A site built mostly from β-strands poses a mixed chemical problem: backbone groups need hydrogen-bond partners, while acidic, basic and hydrophobic side chains lie close together and each demands something different. Here the site belongs to a WYL domain-containing protein from a Tissierellia bacterium, possibly a single domain of it, and the binder is an antibody Fv. Every structure and binding effect described is a computed prediction, not a measurement.

Target sequence: MKVVAKPIEVLAVFSTDGNIRPYRFRVESQNHMQMIRVDRVICVEEERVAGIHAIHFDCRSRINDQEVMYQLRYQTHDCRWILFKI

Starting design: VH: QVQLVQSGAEVKKPGSSVKVSCKASGGLLRYHALGWVRQAPGQGLEWVGSVSWNTLKTNYARKFQGRVTITADKSSNIAYMELTSLRFEDTAVYYCARITLVFDLVRGRTYLSDMRVWGQGTTVTVSS VL: QSALTQPPSASGSPGQSVTISCTGTYNDIGKLDSVSWYQQHAGKVPKLMIFEVSWRHSGVPDRFSGSKSGNTASLTVSGLQAEDEADYYCSSFDFDTGNIVFGGGTKLTVL

Predicted complex (target, then binder):
Amino acid sequence: MKVVAKPIEVLAVFSTDGNIRPYRFRVESQNHMQMIRVDRVICVEEERVAGIHAIHFDCRSRINDQEVMYQLRYQTHDCRWILFKI
Amino acid sequence: QVQLVQSGAEVKKPGSSVKVSCKASGGLLRYHALGWVRQAPGQGLEWVGSVSWNTLKTNYARKFQGRVTITADKSSNIAYMELTSLRFEDTAVYYCARITLVFDLVRGRTYLSDMRVWGQGTTVTVSS
Amino acid sequence: QSALTQPPSASGSPGQSVTISCTGTYNDIGKLDSVSWYQQHAGKVPKLMIFEVSWRHSGVPDRFSGSKSGNTASLTVSGLQAEDEADYYCSSFDFDTGNIVFGGGTKLTVL
Repeated sequence: MKVVAKPIEVLAVFSTDGNIRPYRFRVESQNHMQMIRVDRVICVEEERVAGIHAIHFDCRSRINDQEVMYQLRYQTHDCRWILFKI
Repeated sequence: QVQLVQSGAEVKKPGSSVKVSCKASGGLLRYHALGWVRQAPGQGLEWVGSVSWNTLKTNYARKFQGRVTITADKSSNIAYMELTSLRFEDTAVYYCARITLVFDLVRGRTYLSDMRVWGQGTTVTVSS
Repeated sequence: QSALTQPPSASGSPGQSVTISCTGTYNDIGKLDSVSWYQQHAGKVPKLMIFEVSWRHSGVPDRFSGSKSGNTASLTVSGLQAEDEADYYCSSFDFDTGNIVFGGGTKLTVL
């Protein structure tokens, strides 16, 4: 996977059990917003790096007839989502 | 890196109970389950059951239903497996493992998937 | 709940390919993409090799590959090496019970 660290907009559910589940996100590419549906979340890890608490979501989606793995990160203190690697 | 450290070996008499602990360190378990897998001498891996960390929901293999209780203490990051009415055939190495939860958002399903991190195992010997 | 069926043994010479089968039912292997494969050397803790049917865990050589067709999953070890001699277990999620089920294990011998 390749690190891209791109800020994104995410539609997510914050469940009553405290879990966060990303459903879809938008990423800017060449002046166009591309919508990507999260098909599966296959691993969730909580990490603290340099004092920054983030939740890492390893995801899969079918994009253009290909299965693509990628990682989303939610920085909990700043409430920011990042498409970190593809 | 998450590490799982289990309690030490146990020697028990038939009819008694054993409680094995599994402490997680180096990470949070909120989006995972803790599972228990045993292996009798010369035998294969056998599923015992699991507890989902955030919800504390349990699943027990039918074979152990009624004899096993799996619990988790979120504050200490310790999971426990208690097996009662011990028999000679319960002699085994008992492993804890961190289980990946997969969220299939297309189908609206969550399932237990794989065990990437394993404890060192706890030998339980049942003898008279 | 029922165990998944694996051959009890498999063998090959160095450099050959060996395929280990794992047969379950519609409600486990057939229905979901939750098949995993574990390698266990004698006296050691099991090690995850393949998850989600076909995805290699970090650090697993490319010569290990997984697939499934219907209710049968397969692990293929190509370019067989001496260190591949171990016991191999498949597992799957069982939709009906909510539990993991394991295969009986396959002892792989490198001749």

Binder residues carry the prefix H: (heavy) or L: (light) and are numbered sequentially along each chain; target residues have no prefix. In the starting model, CDR-H3 forms backbone hydrogen bonds with D39 and V41, CDR-H1 reaches N19, I20, V44 and E46, and CDR-L2 meets R40, R60 and M69. Each candidate is made from, and compared with, the best design so far, called the parent.

The first candidate, H:R116N in CDR-H3, is predicted to destabilize the complex. The arginine only grazes I42 and C43, yet with asparagine the model cannot place the binder reliably. So slight a contact does not explain the result. The starting design remains the parent.

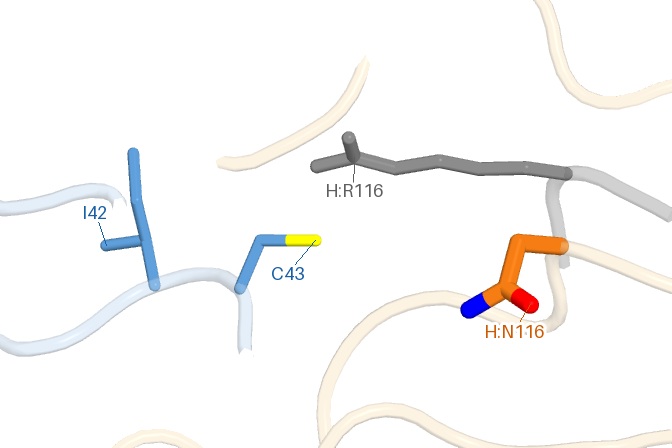
H:R116N near I42 and C43, with the old side chain in gray, the new one in orange and target residues in blue. These views use one predicted model apiece and draw its polar contacts as dashes; a bond that most other predictions lack is treated as absent in the text.

With H:Y111F, also in CDR-H3, computed binding goes up. Tyrosine both lies against R40 and hydrogen-bonds to it; phenylalanine keeps only the ring contact. Elsewhere, H:R30 loses its salt bridge to E46, and H:Y31 loses contact with E46 and I55. The hydroxyl appears dispensable, although these losses do not account for a gain. The mutation is carried forward.

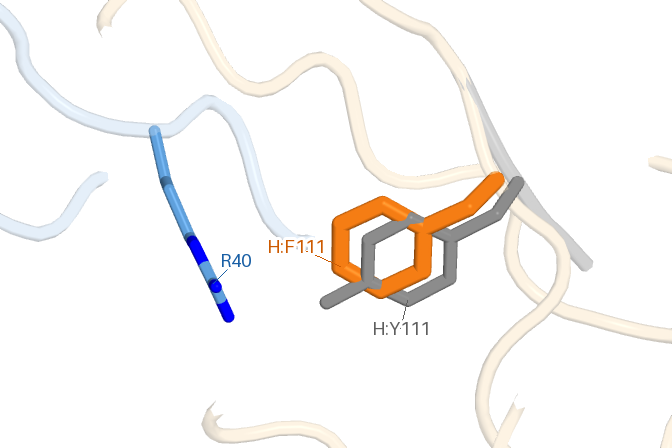
H:Y111F beside R40.

H:F103V, in the same loop, is predicted to stabilize the complex. Valine gives up the ring's contacts with R21 and Y23 but retains the backbone hydrogen bond to V41. The backbone of L:L32 gains a hydrogen bond to R40, while H:L105 loses its packing against D39. A smaller side chain may let the loop settle more easily along the target strand. This candidate becomes the parent.

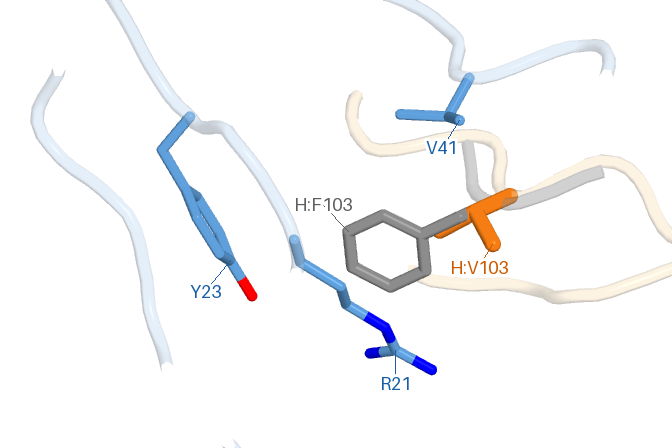
H:F103V with R21, Y23 and V41.

Computed binding goes down with L:E52D in CDR-L2. Aspartate preserves the salt bridges to R40 and R60 but, being one methylene shorter, no longer touches I42. L:W55 gains contact with R60, while packing is lost between H:T100 and C43 and between H:D104 and R40. Charge alone seems insufficient here, and glutamate stays.

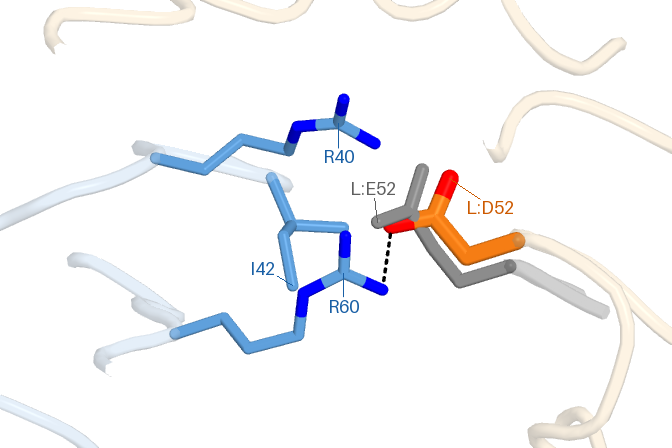
L:E52D among R40, I42 and R60.

Combining H:Y31K, H:D104N, H:F111W and H:R116N is predicted to destabilize the complex greatly. No reliable binding geometry emerges. In the parent, H:Y31 contacts N19, I20 and V44, H:D104 forms a salt bridge with R40, H:F111 rests against R40, and H:R116 touches C43. H:R116N is already unfavorable alone, but the loss cannot be divided among the mutations, and none is kept.

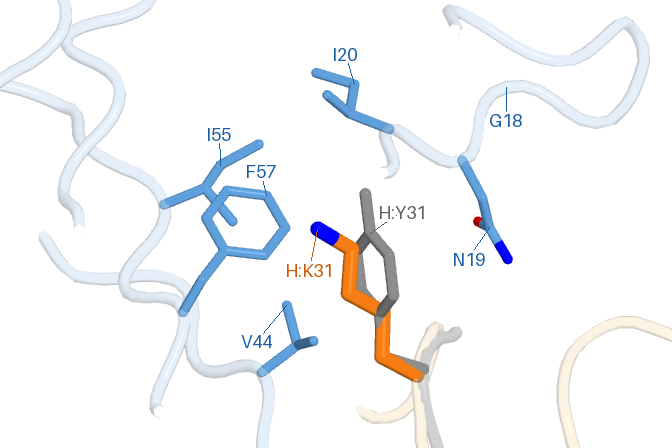
H:Y31K, laid onto the parent's pose, with G18, N19, I20, V44, I55 and F57.

H:Y31I in CDR-H1 sends computed binding down. Isoleucine still touches V44, but loses both the contact with N19 and the hydrogen bond to the I20 backbone. Tyrosine probably suits this spot because it offers a broad ring and a polar tip together, and it is retained.

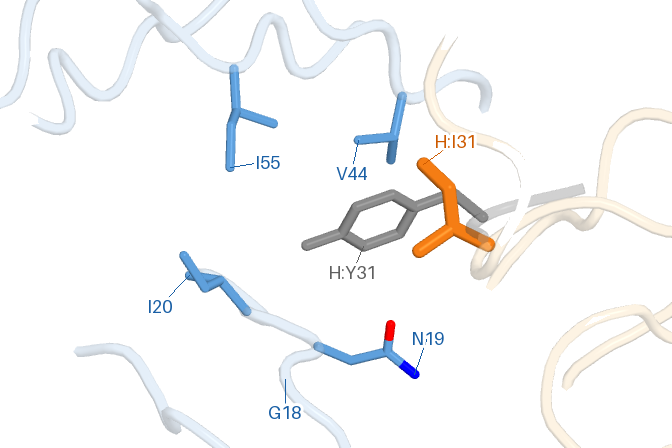
H:Y31I near N19, I20 and V44.

H:V103I leaves computed binding about the same. Isoleucine keeps the backbone bond to V41 and adds side-chain contact with R21 and V41, while the L:L32 bond to R40 disappears. The added surface brings no net advantage, so valine stays.

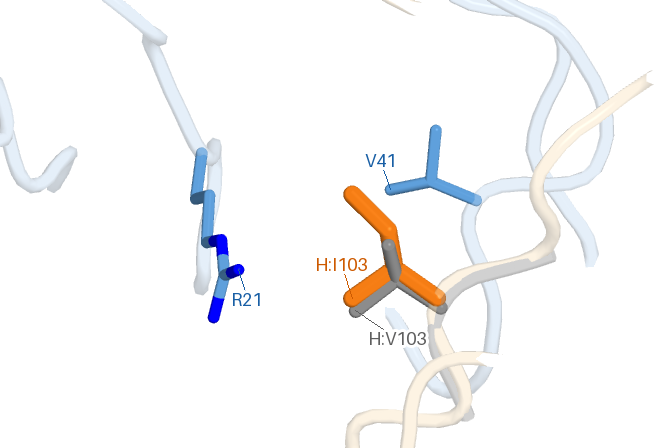
H:V103I beside R21 and V41.

The CDR-H3 mutation H:T100N is predicted to stabilize the complex. Threonine and asparagine both sit against C43, and no new hydrogen bond to the target appears, so the contacts leave the gain unexplained. Asparagine passes into the parent.

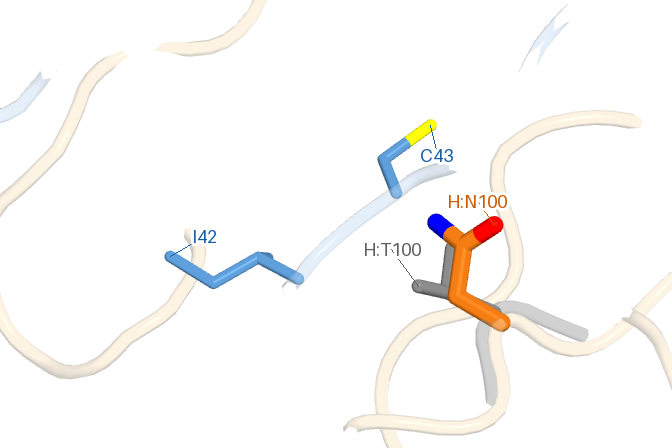
H:T100N next to I42 and C43.

For H:R116Y, computed binding falls. Arginine touches C43, whereas tyrosine finds no lasting partner on the target; packing of H:N54 against D17 and of H:D104 against R40 is also lost. Since asparagine is unfavorable here too, arginine's length or charge may help to position the loop. It remains in place.

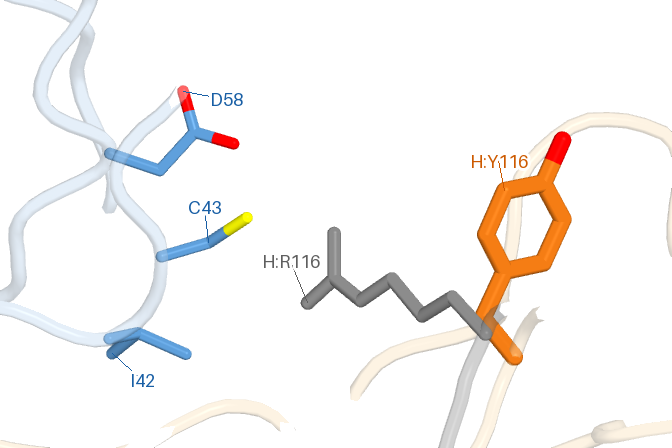
H:R116Y with I42, C43 and D58.

H:R30Q in CDR-H1 makes no appreciable difference to computed binding. Arginine hydrogen-bonds to the D17 backbone and lies against G18; glutamine instead bonds to the G18 backbone and, through its side chain, to N19. The main-chain bond to N19 persists. One polar arrangement apparently substitutes for another, and the parent is unchanged.

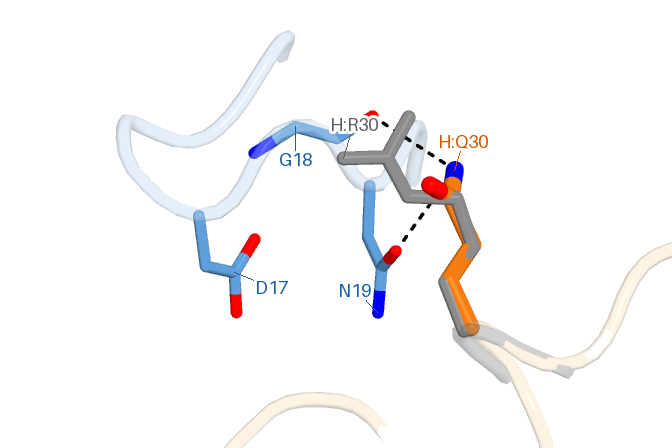
H:R30Q beside D17, G18 and N19.

L:E52W is predicted to destabilize the complex. Tryptophan touches R40, I42 and R60 but cannot form glutamate's salt bridges, and R40 also loses contacts with H:V102, H:F111 and L:D33. Together with the aspartate result, this suggests that the position needs both negative charge and sufficient reach. Glutamate is again retained.

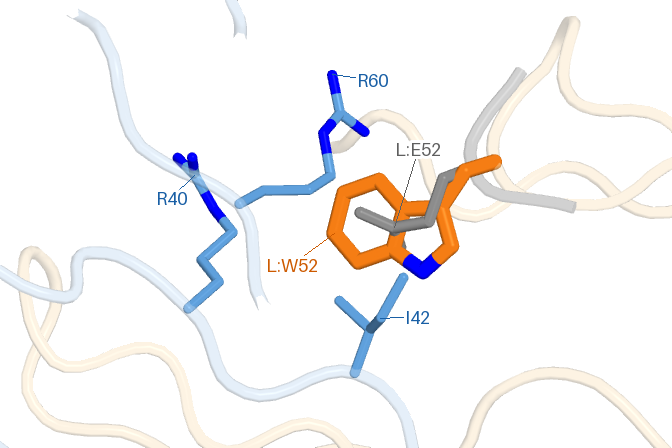
L:E52W among R40, I42 and R60.

Computed binding holds roughly level with H:V103D. Aspartate adds a salt bridge to R21 and keeps the backbone bond to V41; the cost of stripping water from the charges may offset the new pairing. Valine, isoleucine and aspartate thus fare alike, all smaller than the original phenylalanine. The parent keeps valine.

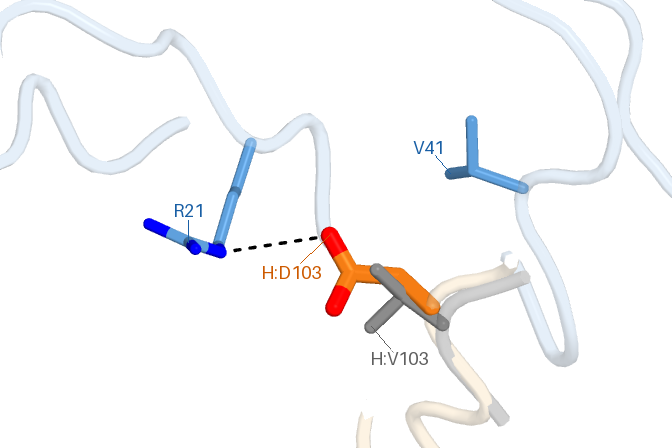
H:V103D with R21 and V41.

With H:Y31F, H:N54M, H:L105P and L:D33E together, computed binding drops sharply. H:F31 contacts V44, E46 and I55 but lacks the hydroxyl to bond with I20. In CDR-H2, H:M54 spreads over D17, G18 and N19 without asparagine's hydrogen bond to D17. H:P105, having no backbone NH, loses the bond to D39. In CDR-L1, L:E33 gives up the bond to R40 and the salt bridge to R60, and the salt bridge from H:D104 to R40 also goes. The combined polar losses plausibly explain the drop, though no single mutation can be blamed. The candidate is set aside.

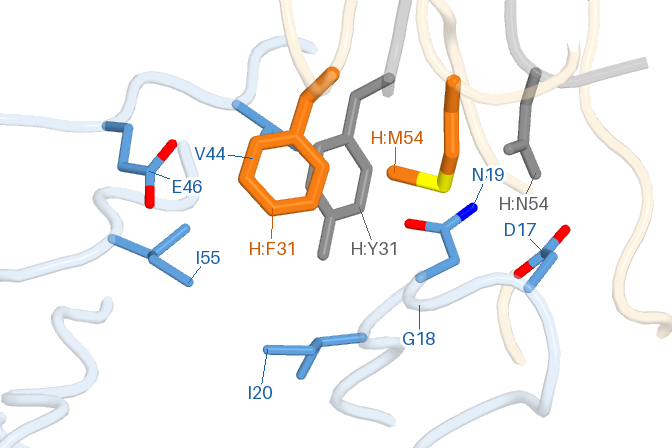
H:Y31F and H:N54M with D17, G18, N19, I20, V44, E46 and I55.

H:L105F in CDR-H3 raises computed binding. Phenylalanine preserves leucine's contacts with Y23 and V38 and its backbone bond to D39, while extending the packing to P22 and D39. H:Y31 also gains contact with F57. The broader side chain probably covers this patch more fully, and the candidate becomes the parent.

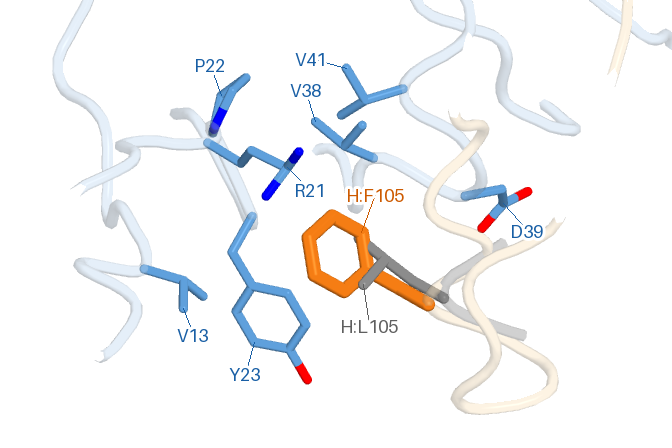
H:L105F with P22, Y23, V38 and D39.

The combination of H:R30Q, H:N54K, H:F105Q and L:L32A is predicted to stabilize the complex. H:Q30 loses arginine's salt bridge to E46 and only brushes N19, while H:K54 replaces a hydrogen bond to the D17 backbone with a salt bridge to its side chain. H:Q105 trades some packing for hydrogen bonds to R21 and the backbones of P22 and V38, keeping the backbone bond to D39. L:A32 retains its main-chain bond to R40. H:L28 gains contact with I55, and H:Y31 leaves F57. The new polar pairings may underlie the gain, but the credit belongs to the set, which is kept whole.

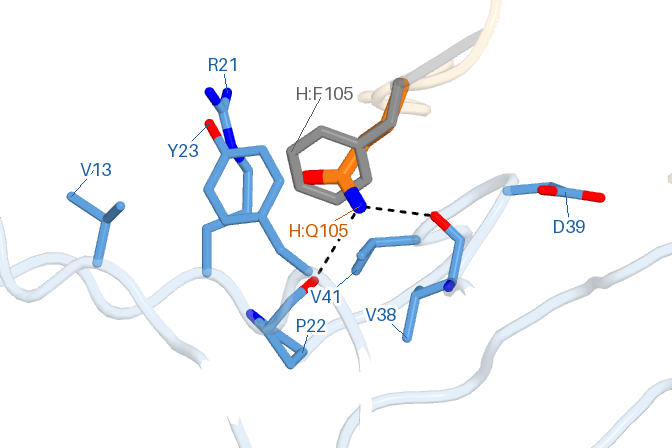
H:F105Q with R21, P22, Y23, V38 and D39.

This candidate is the best overall, with a confidently modelled interface and computed binding far above that of the start. It carries H:R30Q, H:N54K, H:T100N, H:F103V, H:L105Q, H:Y111F and L:L32A.

Final design: VH: QVQLVQSGAEVKKPGSSVKVSCKASGGLLQYHALGWVRQAPGQGLEWVGSVSWKTLKTNYARKFQGRVTITADKSSNIAYMELTSLRFEDTAVYYCARINLVVDQVRGRTFLSDMRVWGQGTTVTVSS VL: QSALTQPPSASGSPGQSVTISCTGTYNDIGKADSVSWYQQHAGKVPKLMIFEVSWRHSGVPDRFSGSKSGNTASLTVSGLQAEDEADYYCSSFDFDTGNIVFGGGTKLTVL

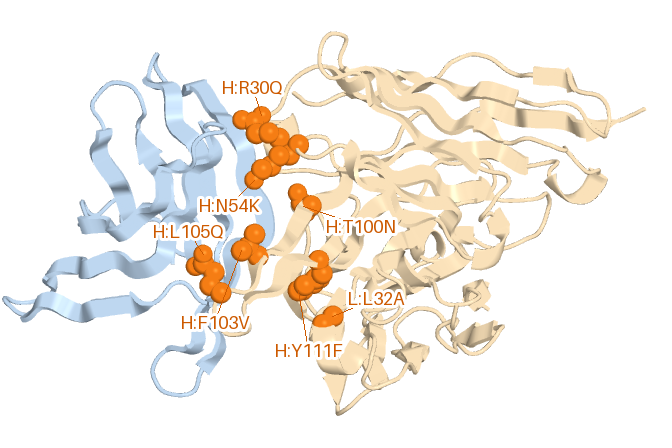
The final complex, with the target in pale blue, the binder in pale orange and side chains that differ from the start as orange spheres.

Against this target, the predictions favor a CDR-H3 that pairs its backbone with D39 and V41, through a modestly sized residue at H:103 and a residue with a free backbone NH at H:105. At H:105, phenylalanine is preferred to leucine, and glutamine serves within the best combination. Around R40 and R60, the favored models keep the acidic H:D104, L:D33 and L:E52, with phenylalanine at H:111. They also hold tyrosine at H:31 to span I20 and V44, asparagine at H:100 and arginine at H:116 beside C43, and lysine at H:54 facing D17, although that lysine is not tested alone. The predictions argue against shortening or neutralizing L:E52, replacing H:R116 with asparagine or tyrosine, putting isoleucine at H:31, and removing several polar anchors at once.